Nanobody replacements against an archaeal elongation factor 1-beta

The target is elongation factor 1-beta from Candidatus Bathyarchaeota archaeon: MILKYFYVYLLSVRLGGLRLAKVVVSLKIFPADINISLEELREKVKSALPSYASIYKFEEEPIAFGLVALIAHVVLPENKAGGVDEVEKSIQNLKDVSDIQTIMVRRV

The starting nanobody, numbered sequentially along its chain, is: QVQLQESGGGLVQAGGSLRLSCAASGSISRALFMTWYRQAPGKQREWVATMFRNGALYYASSVEGRFTLSRDNAKNTVYLQMNSLKPEDTAVYYCNLFLKGRQYWGQGTQVTVSS

Backbone model:
């Protein structure tokens, strides 16, 4: 009786424990100037990400003079060593990006 | 951390010229924008002119054609050339720099235009 419940518990833990731990990194992305299309910048950011990373959500934050910062919420596996750094570098290297600021890194 | 120091203010007669300088304690080459504001006594601070990193220049309508922004990245300095000055240009002029997600402000320089 106890062994049966323990076996069912172990099987449930193995099946329920197959989730992949993920990290969300939230980046504020400053365009290089006011004439950059935010829609084009969103697409360039998506395309620049490593294959293991994806966009969860974009947000916009007004800065000044009609210039708008793009906030990218990027999801990647927690077990990817150096993954946050690679994501940040890939976005920073974009021609239309002047700078980035990491807002938050959190586990989900 | 960047410190900004404005200079070049003073007393000038209407129709005269002044050149304001904003010297930064570090590199300005990566600044997203550099801006001049001014504040006259009893008034709200008003935008004067902005230069973007790509060299694009924007001026308030009240100063367009009379004021010219420029920069010297080697000297980490932004300039505001003010020509055809009017008594209405009397104010404290402030330099602002947006660098690496932060705004930096100078302490201001007084410009007084006598009639």
């Amino acid at each position: 009786m106890i062994l049966k419940y323990f076996y069912v518990y172990l099987l449930s833990v193995r099946l329920g424990g197959l989730r992949l731990a993920k990290v969300v990194v939230s980046l504020k992305i400053f365009p290089a100037d006011i004439n950059i299309s935010l829609e084009e910048l969103r697409e360039k950011v998506k395309s620049a990400l490593p294959s293991y990373a994806s966009i969860y959500k974009f947000e916009e934050e007004p800065i000044a003079f009609g210039l708008v910062a793009l906030i990218a919420h990027v999801v990647l596996p927690e077990n990817k060593a150096g993954g946050v750094d690679e994501v940040e570098k890939s976005i920073q290297n974009l021609k239309d990006v002047s700078d980035i600021q990491t807002i938050m890194v959190r586990r989900v | 951390q960047v410190q900004l120091q404005e200079s070049g203010g003073g007393l000038v007669q209407a129709g005269g010229s002044l050149r304001l300088s904003c010297a930064a304690s570090g590199s300005i080459s990566r600044a997203l924008f550099m801006t001049w504001y001014r504040q006259a006594p009893g008034k709200q601070r008003e935008w004067v002119a902005t230069m973007f990193r790509n060299g694009a220049l924007y001026y308030a309508s009240s100063v367009e054609g009379r004021f010219t922004l420029s920069r010297d990245n080697a000297k980490n300095t932004v300039y505001l050339q003010m020509n055809s000055l009017k008594p209405e240009d009397t104010a404290v002029y402030y330099c602002n720099l947006f660098l690496k997600g932060r705004q930096y402000w100078g302490q201001g320089t007084q410009v007084t235009v006598s009639s």

All structures and binding effects here are computed, not measured, and could be mistaken.

Step 1. Replacing the binder's Phe33 with Ala, in CDR1, gives a predicted loss against the parent, meaning the best design so far (here the starting nanobody). Ala removes an aromatic ring and leaves only a methyl group. Neither version has a reliable position on the target, so no particular contact can be blamed.

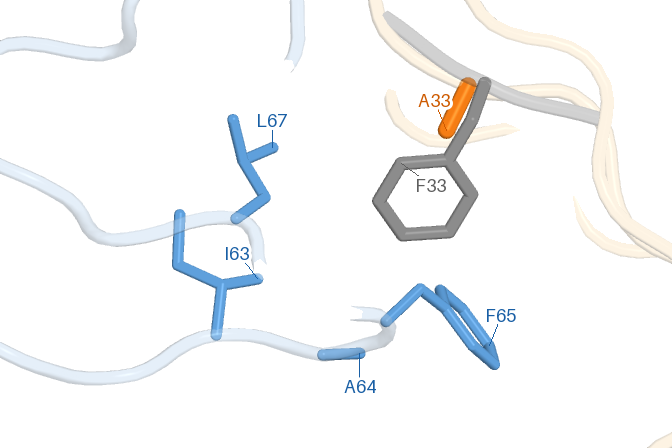
Phe33 to Ala beside target Ile63, Ala64, Phe65 and Leu67, with the old side chain gray, the new one orange and target residues blue, as in all the close-ups. The close-ups each come from a single predicted structure, whose polar contacts are dashed; the text counts only contacts that most of the models share.

Step 2. With Leu32 to Arg and Phe33 to Leu, both in CDR1, predicted binding is weaker. One replacement puts a positive charge at a hydrophobic position, and the other trades a flat ring for a smaller branched chain. The binding arrangement remains uncertain, and their effects cannot be separated.

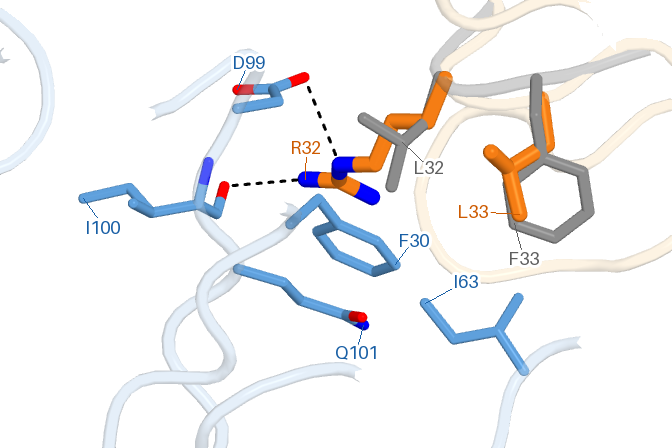
Leu32 to Arg and Phe33 to Leu near target Phe30, Ile63, Asp99, Ile100 and Gln101, with the old binder laid onto the new pose.

Step 3. Tyr58 to Thr in CDR2, together with Phe98 to Tyr in CDR3, leaves predicted binding about the same. The binder loses a ring in one place and gains a hydroxyl in another, but still has no dependable placement. The parent is kept.

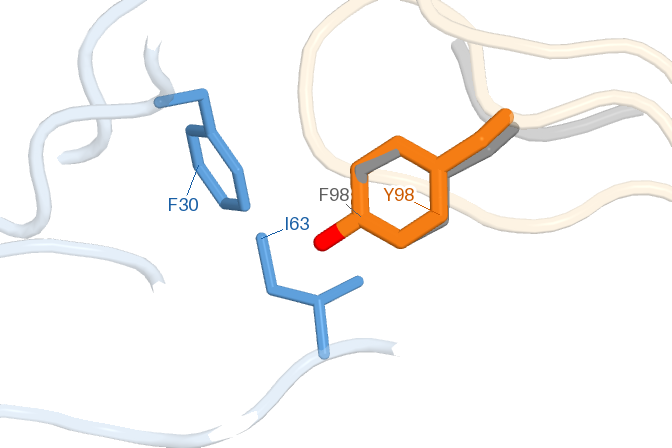
Phe98 to Tyr near target Phe30 and Ile63.

Step 4. Phe52 to Trp, in CDR2, makes no real difference to the prediction. The side chain stays aromatic and grows larger, yet the model is no closer to settling where the nanobody sits. The replacement is dropped.

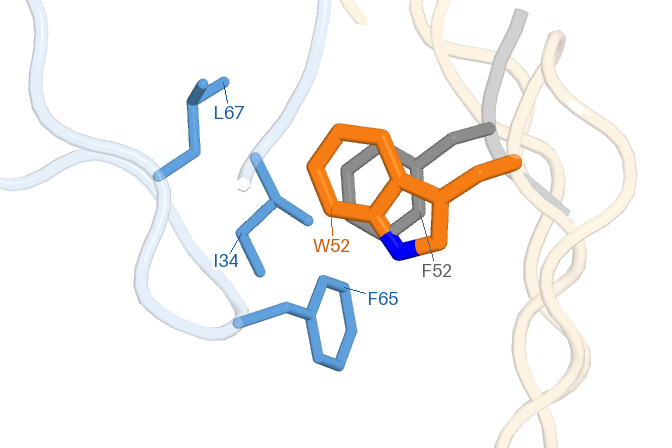
Phe52 to Trp near target Ile34, Phe65 and Leu67.

Step 5. After Phe33 to Met, the nanobody is about as likely to bind as the parent, by the model. Met keeps much of the hydrophobic bulk that Ala removed, which may be why it is tolerated. Without a trustworthy pose that is only a guess, and Phe33 stays.

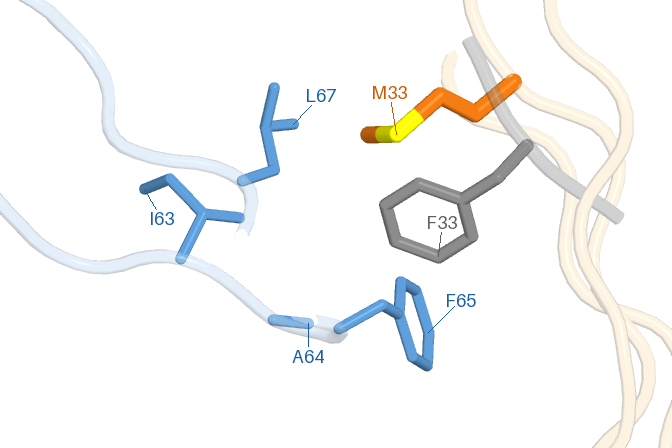
Phe33 to Met near target Ile63, Ala64, Phe65 and Leu67.

Step 6. Combining Leu32 to Arg in CDR1 with Tyr58 to Phe in CDR2 brings a predicted loss. Again there are no reliable contacts to read. Arg32 appears in this loss and in step 2, which casts suspicion on a charge at that binder position, although it has a different companion each time.

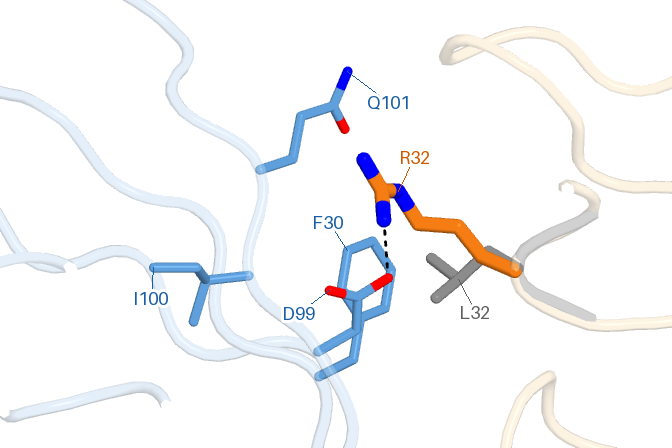
Leu32 to Arg near target Phe30, Asp99, Ile100 and Gln101, with the old binder laid onto the new pose.

Step 7. Thr50 to Leu, in CDR2, produces a predicted gain. The model now finds a credible pose, in which the binder's Leu50 rests against Phe65 in a target loop. Leu is longer than Thr and has no hydroxyl, so it plausibly gives that ring a better nonpolar surface to lie on. This design becomes the parent.

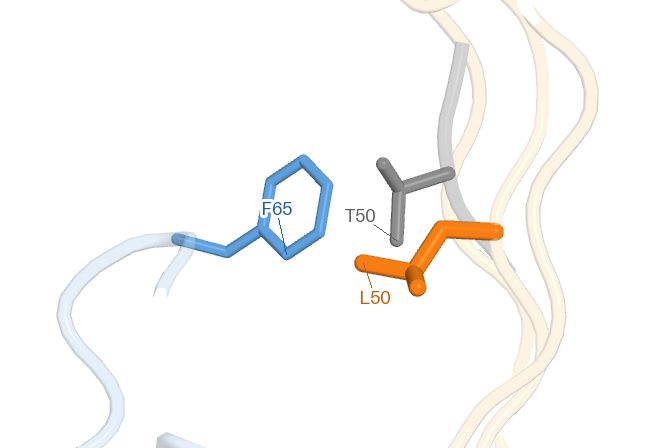
Thr50 to Leu beside target Phe65.

Step 8. Asn54 to Asp in CDR2 and Gly101 to Ser in CDR3 make the nanobody less likely to bind, by the model. The binder's Asn54 only grazes target Ala32 and Asp33, whereas Asp54 presses against Asp33 and brings two negative charges together. Binder position 101 moves from a light touch to firmer contact with target Phe30 and Gln101, and the binder's Arg30 gains a hydrogen bond to the backbone of target Ser98. Charge repulsion may outweigh these additions, but neither replacement is tested alone.

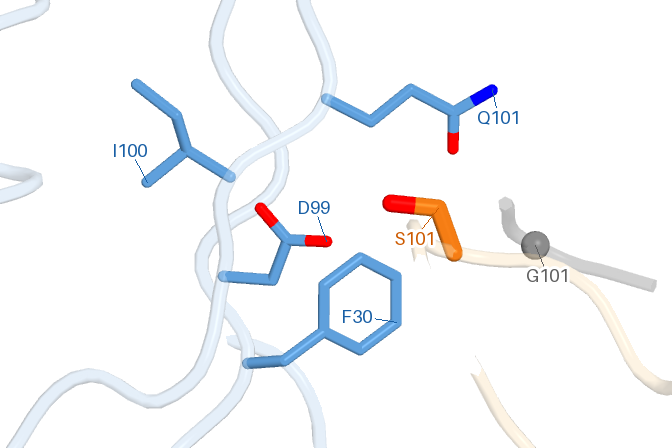
Gly101 to Ser near target Phe30, Asp99, Ile100 and Gln101.

Step 9. Predicted binding is weaker with Met34 to Ala in CDR1 and Leu50 to Thr in CDR2. Binder position 34 has no consistent target contact either way. Thr50 still meets target Phe65, but with a shorter, more polar side chain. Undoing step 7 could account for the loss, though removing Met34 may also disturb the nanobody's own core.

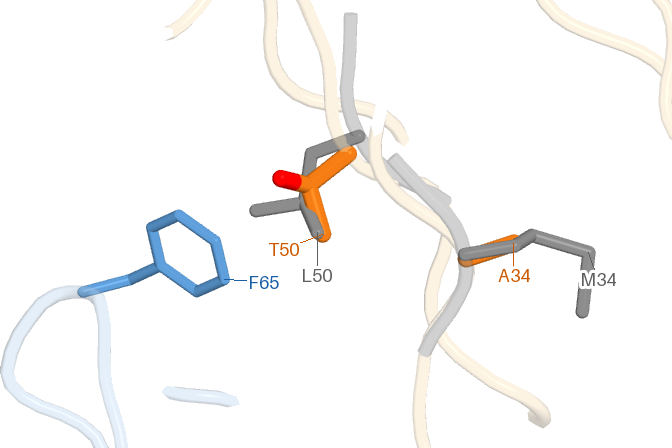
Leu50 to Thr and Met34 to Ala, shown with target Phe65.

Step 10. Ile28 to Val, in CDR1, leaves the prediction essentially unchanged. Neither side chain stays in contact with the target, so trimming one carbon has little to act on at the interface. The step 7 design remains the parent.

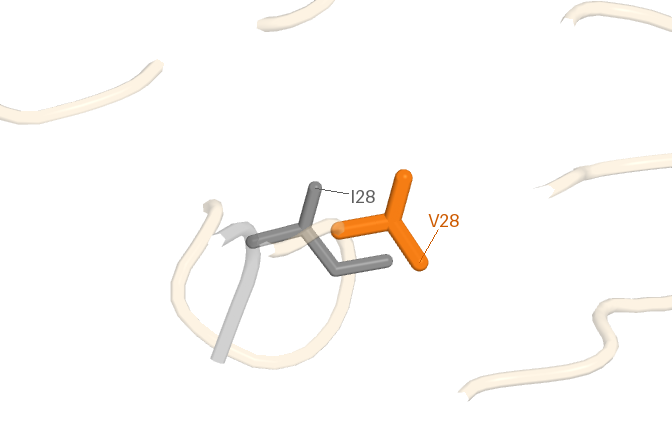
Ile28 to Val, with no target residue close enough to draw.

Step 11. Phe33 to Leu in CDR1, paired with Gln103 to Phe in CDR3, gives a large predicted gain. The binder's Phe33 lies against target Ile63, Phe65 and Leu67, while the smaller Leu33 keeps only Phe65. Gln103 has no lasting contact, but Phe103 covers target Ile63 and Ala64, a nonpolar stretch of strand that suits an aromatic ring.

Elsewhere, the binder's Phe52 shifts from target Leu67 to Phe65, its Asn54 closes in on target Asp33, and its Arg30 hydrogen-bonds to the backbone of target Ser98. Sharing the hydrophobic patch among more side chains may improve the fit, but the credit belongs to the pair. Both replacements go into the new parent.

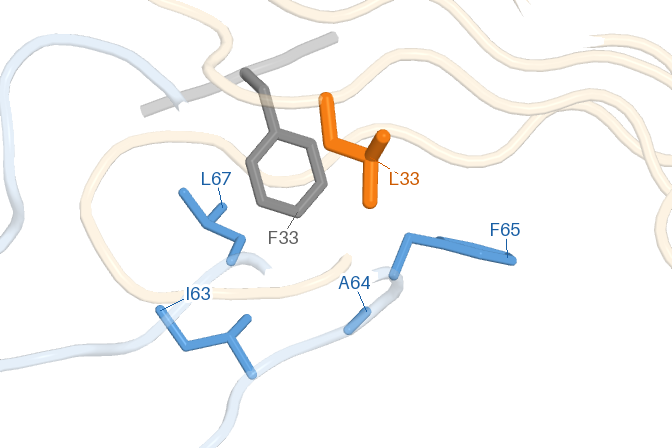
Phe33 to Leu near target Ile63, Ala64, Phe65 and Leu67.

Step 12. Thr35 to Trp in CDR1 and Phe98 to Gln in CDR3 lead to a large predicted loss. In the parent, the binder's Thr35 touches target Phe65, and its Phe98 lies against target Phe30, Ile63 and Leu67. With the replacements, the model can no longer place the nanobody reliably. Trp may crowd the space around Phe65, and polar Gln is a poor match for three hydrophobic neighbors. Either or both could be responsible.

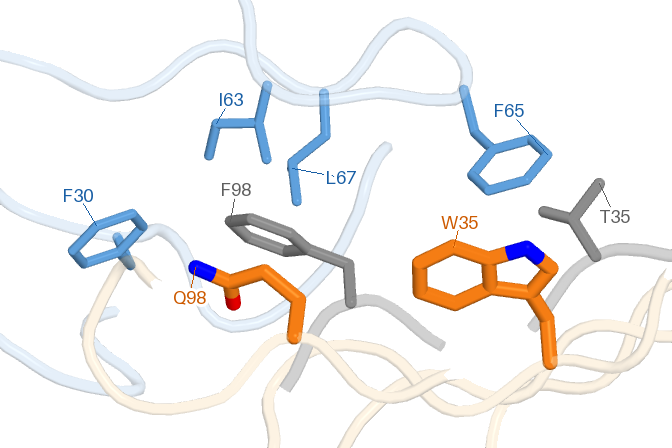
Phe98 to Gln and Thr35 to Trp near target Phe30, Ile63, Phe65 and Leu67.

Step 13. Asn54 to Phe, in CDR2, weakens predicted binding. The binder's Asn54 sits against target Asp33 and hydrogen-bonds to it through its own backbone. Phe54 instead meets target Ala32 and Ser98, and the pose moves. The binder's Leu32 picks up target Phe30 and its Phe52 picks up target Asp33 and Leu67, but both Leu33 and Phe52 let go of target Phe65. The bond from binder Arg30 to target Ser98 also disappears. The ring seems too bulky for this polar edge, and the new contacts apparently do not repay the lost ones.

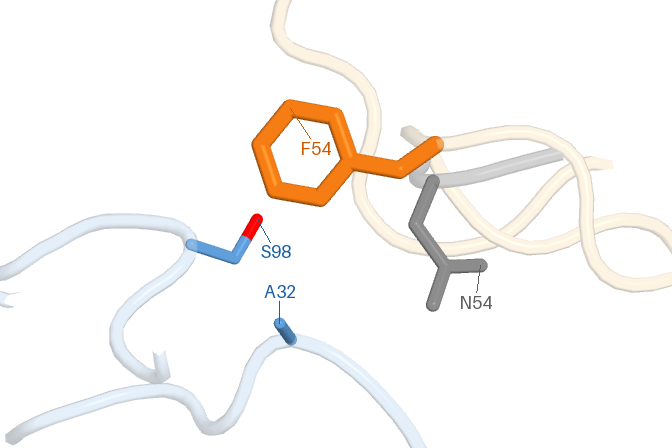
Asn54 to Phe near target Ala32 and Ser98, with the old binder laid onto the new pose.

Step 14. With Ile28 to Val and Ser29 to Ala, both in CDR1, the nanobody is more likely to bind, by the model. Neither position holds a target contact before or after, so the contacts do not explain the gain. An effect on loop shape is possible. Val28 alone was neutral in step 10, which hints at Ala29 or the combination, but that was on a different parent. Both replacements are carried forward.

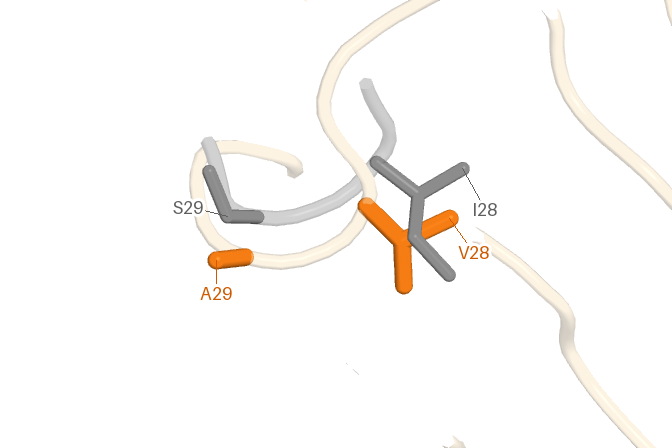
Ile28 to Val and Ser29 to Ala, with no target residue close enough to draw.

Step 15. Leu32 to Trp and Leu33 to Ile, in CDR1, make predicted binding much weaker. The binder's Leu32 touches target Ala32 and Leu67. Trp32 spreads across target Phe30, Pro31, Ile63 and Leu67 and hydrogen-bonds to the Pro31 backbone, while binder position 33 trades target Phe65 for Leu67.

CDR2 rearranges too. Its Phe52 leaves target Phe65 for Asp33 and Leu67, and its Asn54 loses hold of target Asp33, although its Arg53 gains a bond to the backbone of target Ser98. As in step 13, a bulky newcomer makes contacts of its own while the grip on Phe65 loosens. That is a likely cause, though the roles of Trp32 and Ile33 cannot be told apart.

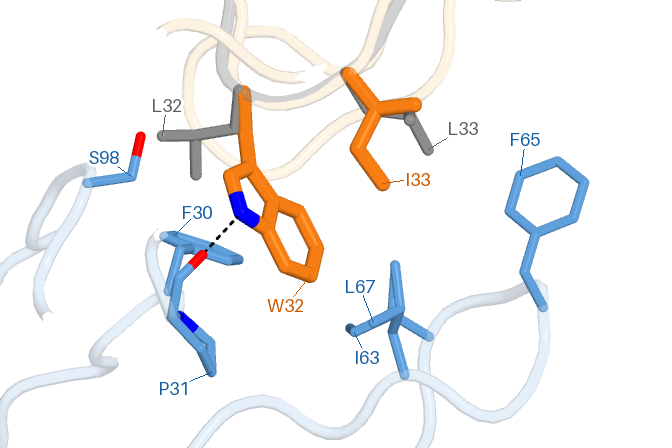
Leu32 to Trp and Leu33 to Ile near target Phe30, Pro31, Ile63, Phe65, Leu67 and Ser98, with the old binder laid onto the new pose.

Step 16. Arg102 to Thr, in CDR3, brings neither a predicted gain nor a loss. Both side chains only brush target Gln101, suggesting that the positive charge does little here. The binder's Phe98 adds contact with target Leu67, and the backbone of its Lys100 bonds to target Gln101, without evident benefit. The parent stays as it is.

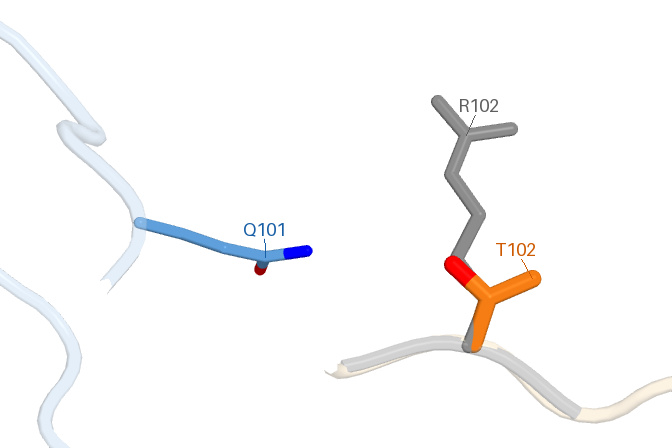
Arg102 to Thr near target Gln101.

Step 17. Phe52 to Glu, in CDR2, results in a large predicted loss. The binder's Phe52 lies against target Ile34 and Phe65. Glu52 keeps Ile34, gives up Phe65 and places a negative charge near target Asp33, which also loses its hydrogen bond with binder Asn54. The binder's Leu33 gains target Ala64 and Leu67, and its Phe98 gains Leu67, but these do not compensate. Lost aromatic contact and charge repulsion probably both contribute, consistent with the uncharged, aromatic Trp being tolerated in step 4.

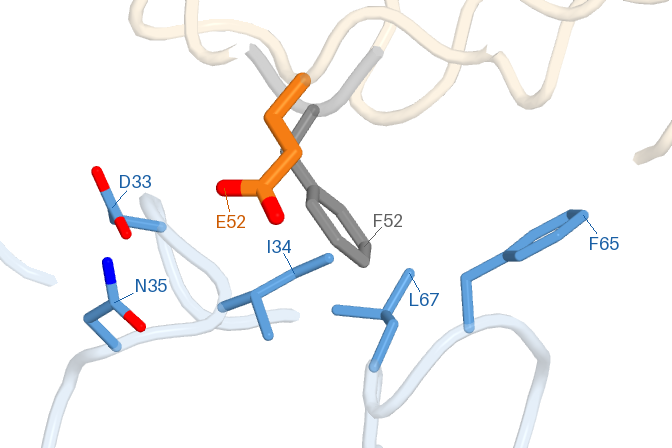
Phe52 to Glu near target Asp33, Ile34, Asn35, Phe65 and Leu67.

The best design overall is the one from step 14, carrying Ile28 to Val, Ser29 to Ala, Phe33 to Leu, Thr50 to Leu and Gln103 to Phe. It shows a large predicted gain over the start, with moderate confidence in the modelled interface.

Its sequence is: QVQLQESGGGLVQAGGSLRLSCAASGSVARALLMTWYRQAPGKQREWVALMFRNGALYYASSVEGRFTLSRDNAKNTVYLQMNSLKPEDTAVYYCNLFLKGRFYWGQGTQVTVSS

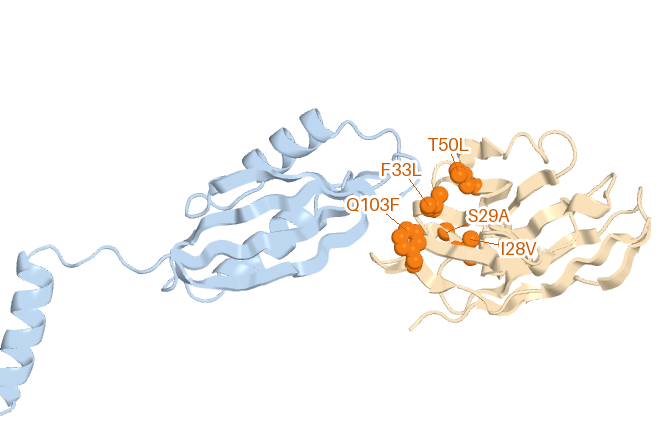
The whole final complex, with the target pale blue, the binder pale orange and side chains that differ from the start as orange spheres.

Above all, the predictions favor a close, largely hydrophobic cradle for the target's Phe65. The binder builds it from Leu33, Thr35, framework Trp47, Leu50 and Phe52, which also reaches target Ile34. Leu is preferred to Thr at position 50, and an aromatic ring suits position 52. The neighboring nonpolar surface takes hydrophobic side chains too, with binder Phe98 on target Phe30 and Ile63, binder Phe103 on target Ile63 and Ala64, and binder Leu32 on target Ala32 and Leu67.

Around the rim, the predictions favor polar partners. The binder's Arg30 forms a salt bridge with target Asp99 and a hydrogen bond to the Ser98 backbone, and its Arg53 bonds to the backbone of target Ala32. The backbones of binder Asn54 and Gly101 bond to target Asp33 and Gln101, respectively. Of these positions, only 54 is varied alone, and there the compact, neutral Asn fares better than Phe.

The predictions argue against acidic side chains near target Asp33 and against bulk that draws the binder off target Phe65. Designs with Arg or Trp at binder position 32, or with Trp35 and Gln98, also fare poorly, though those replacements are seen only in pairs. Extra contacts elsewhere do not rescue the designs that loosen their hold on Phe65.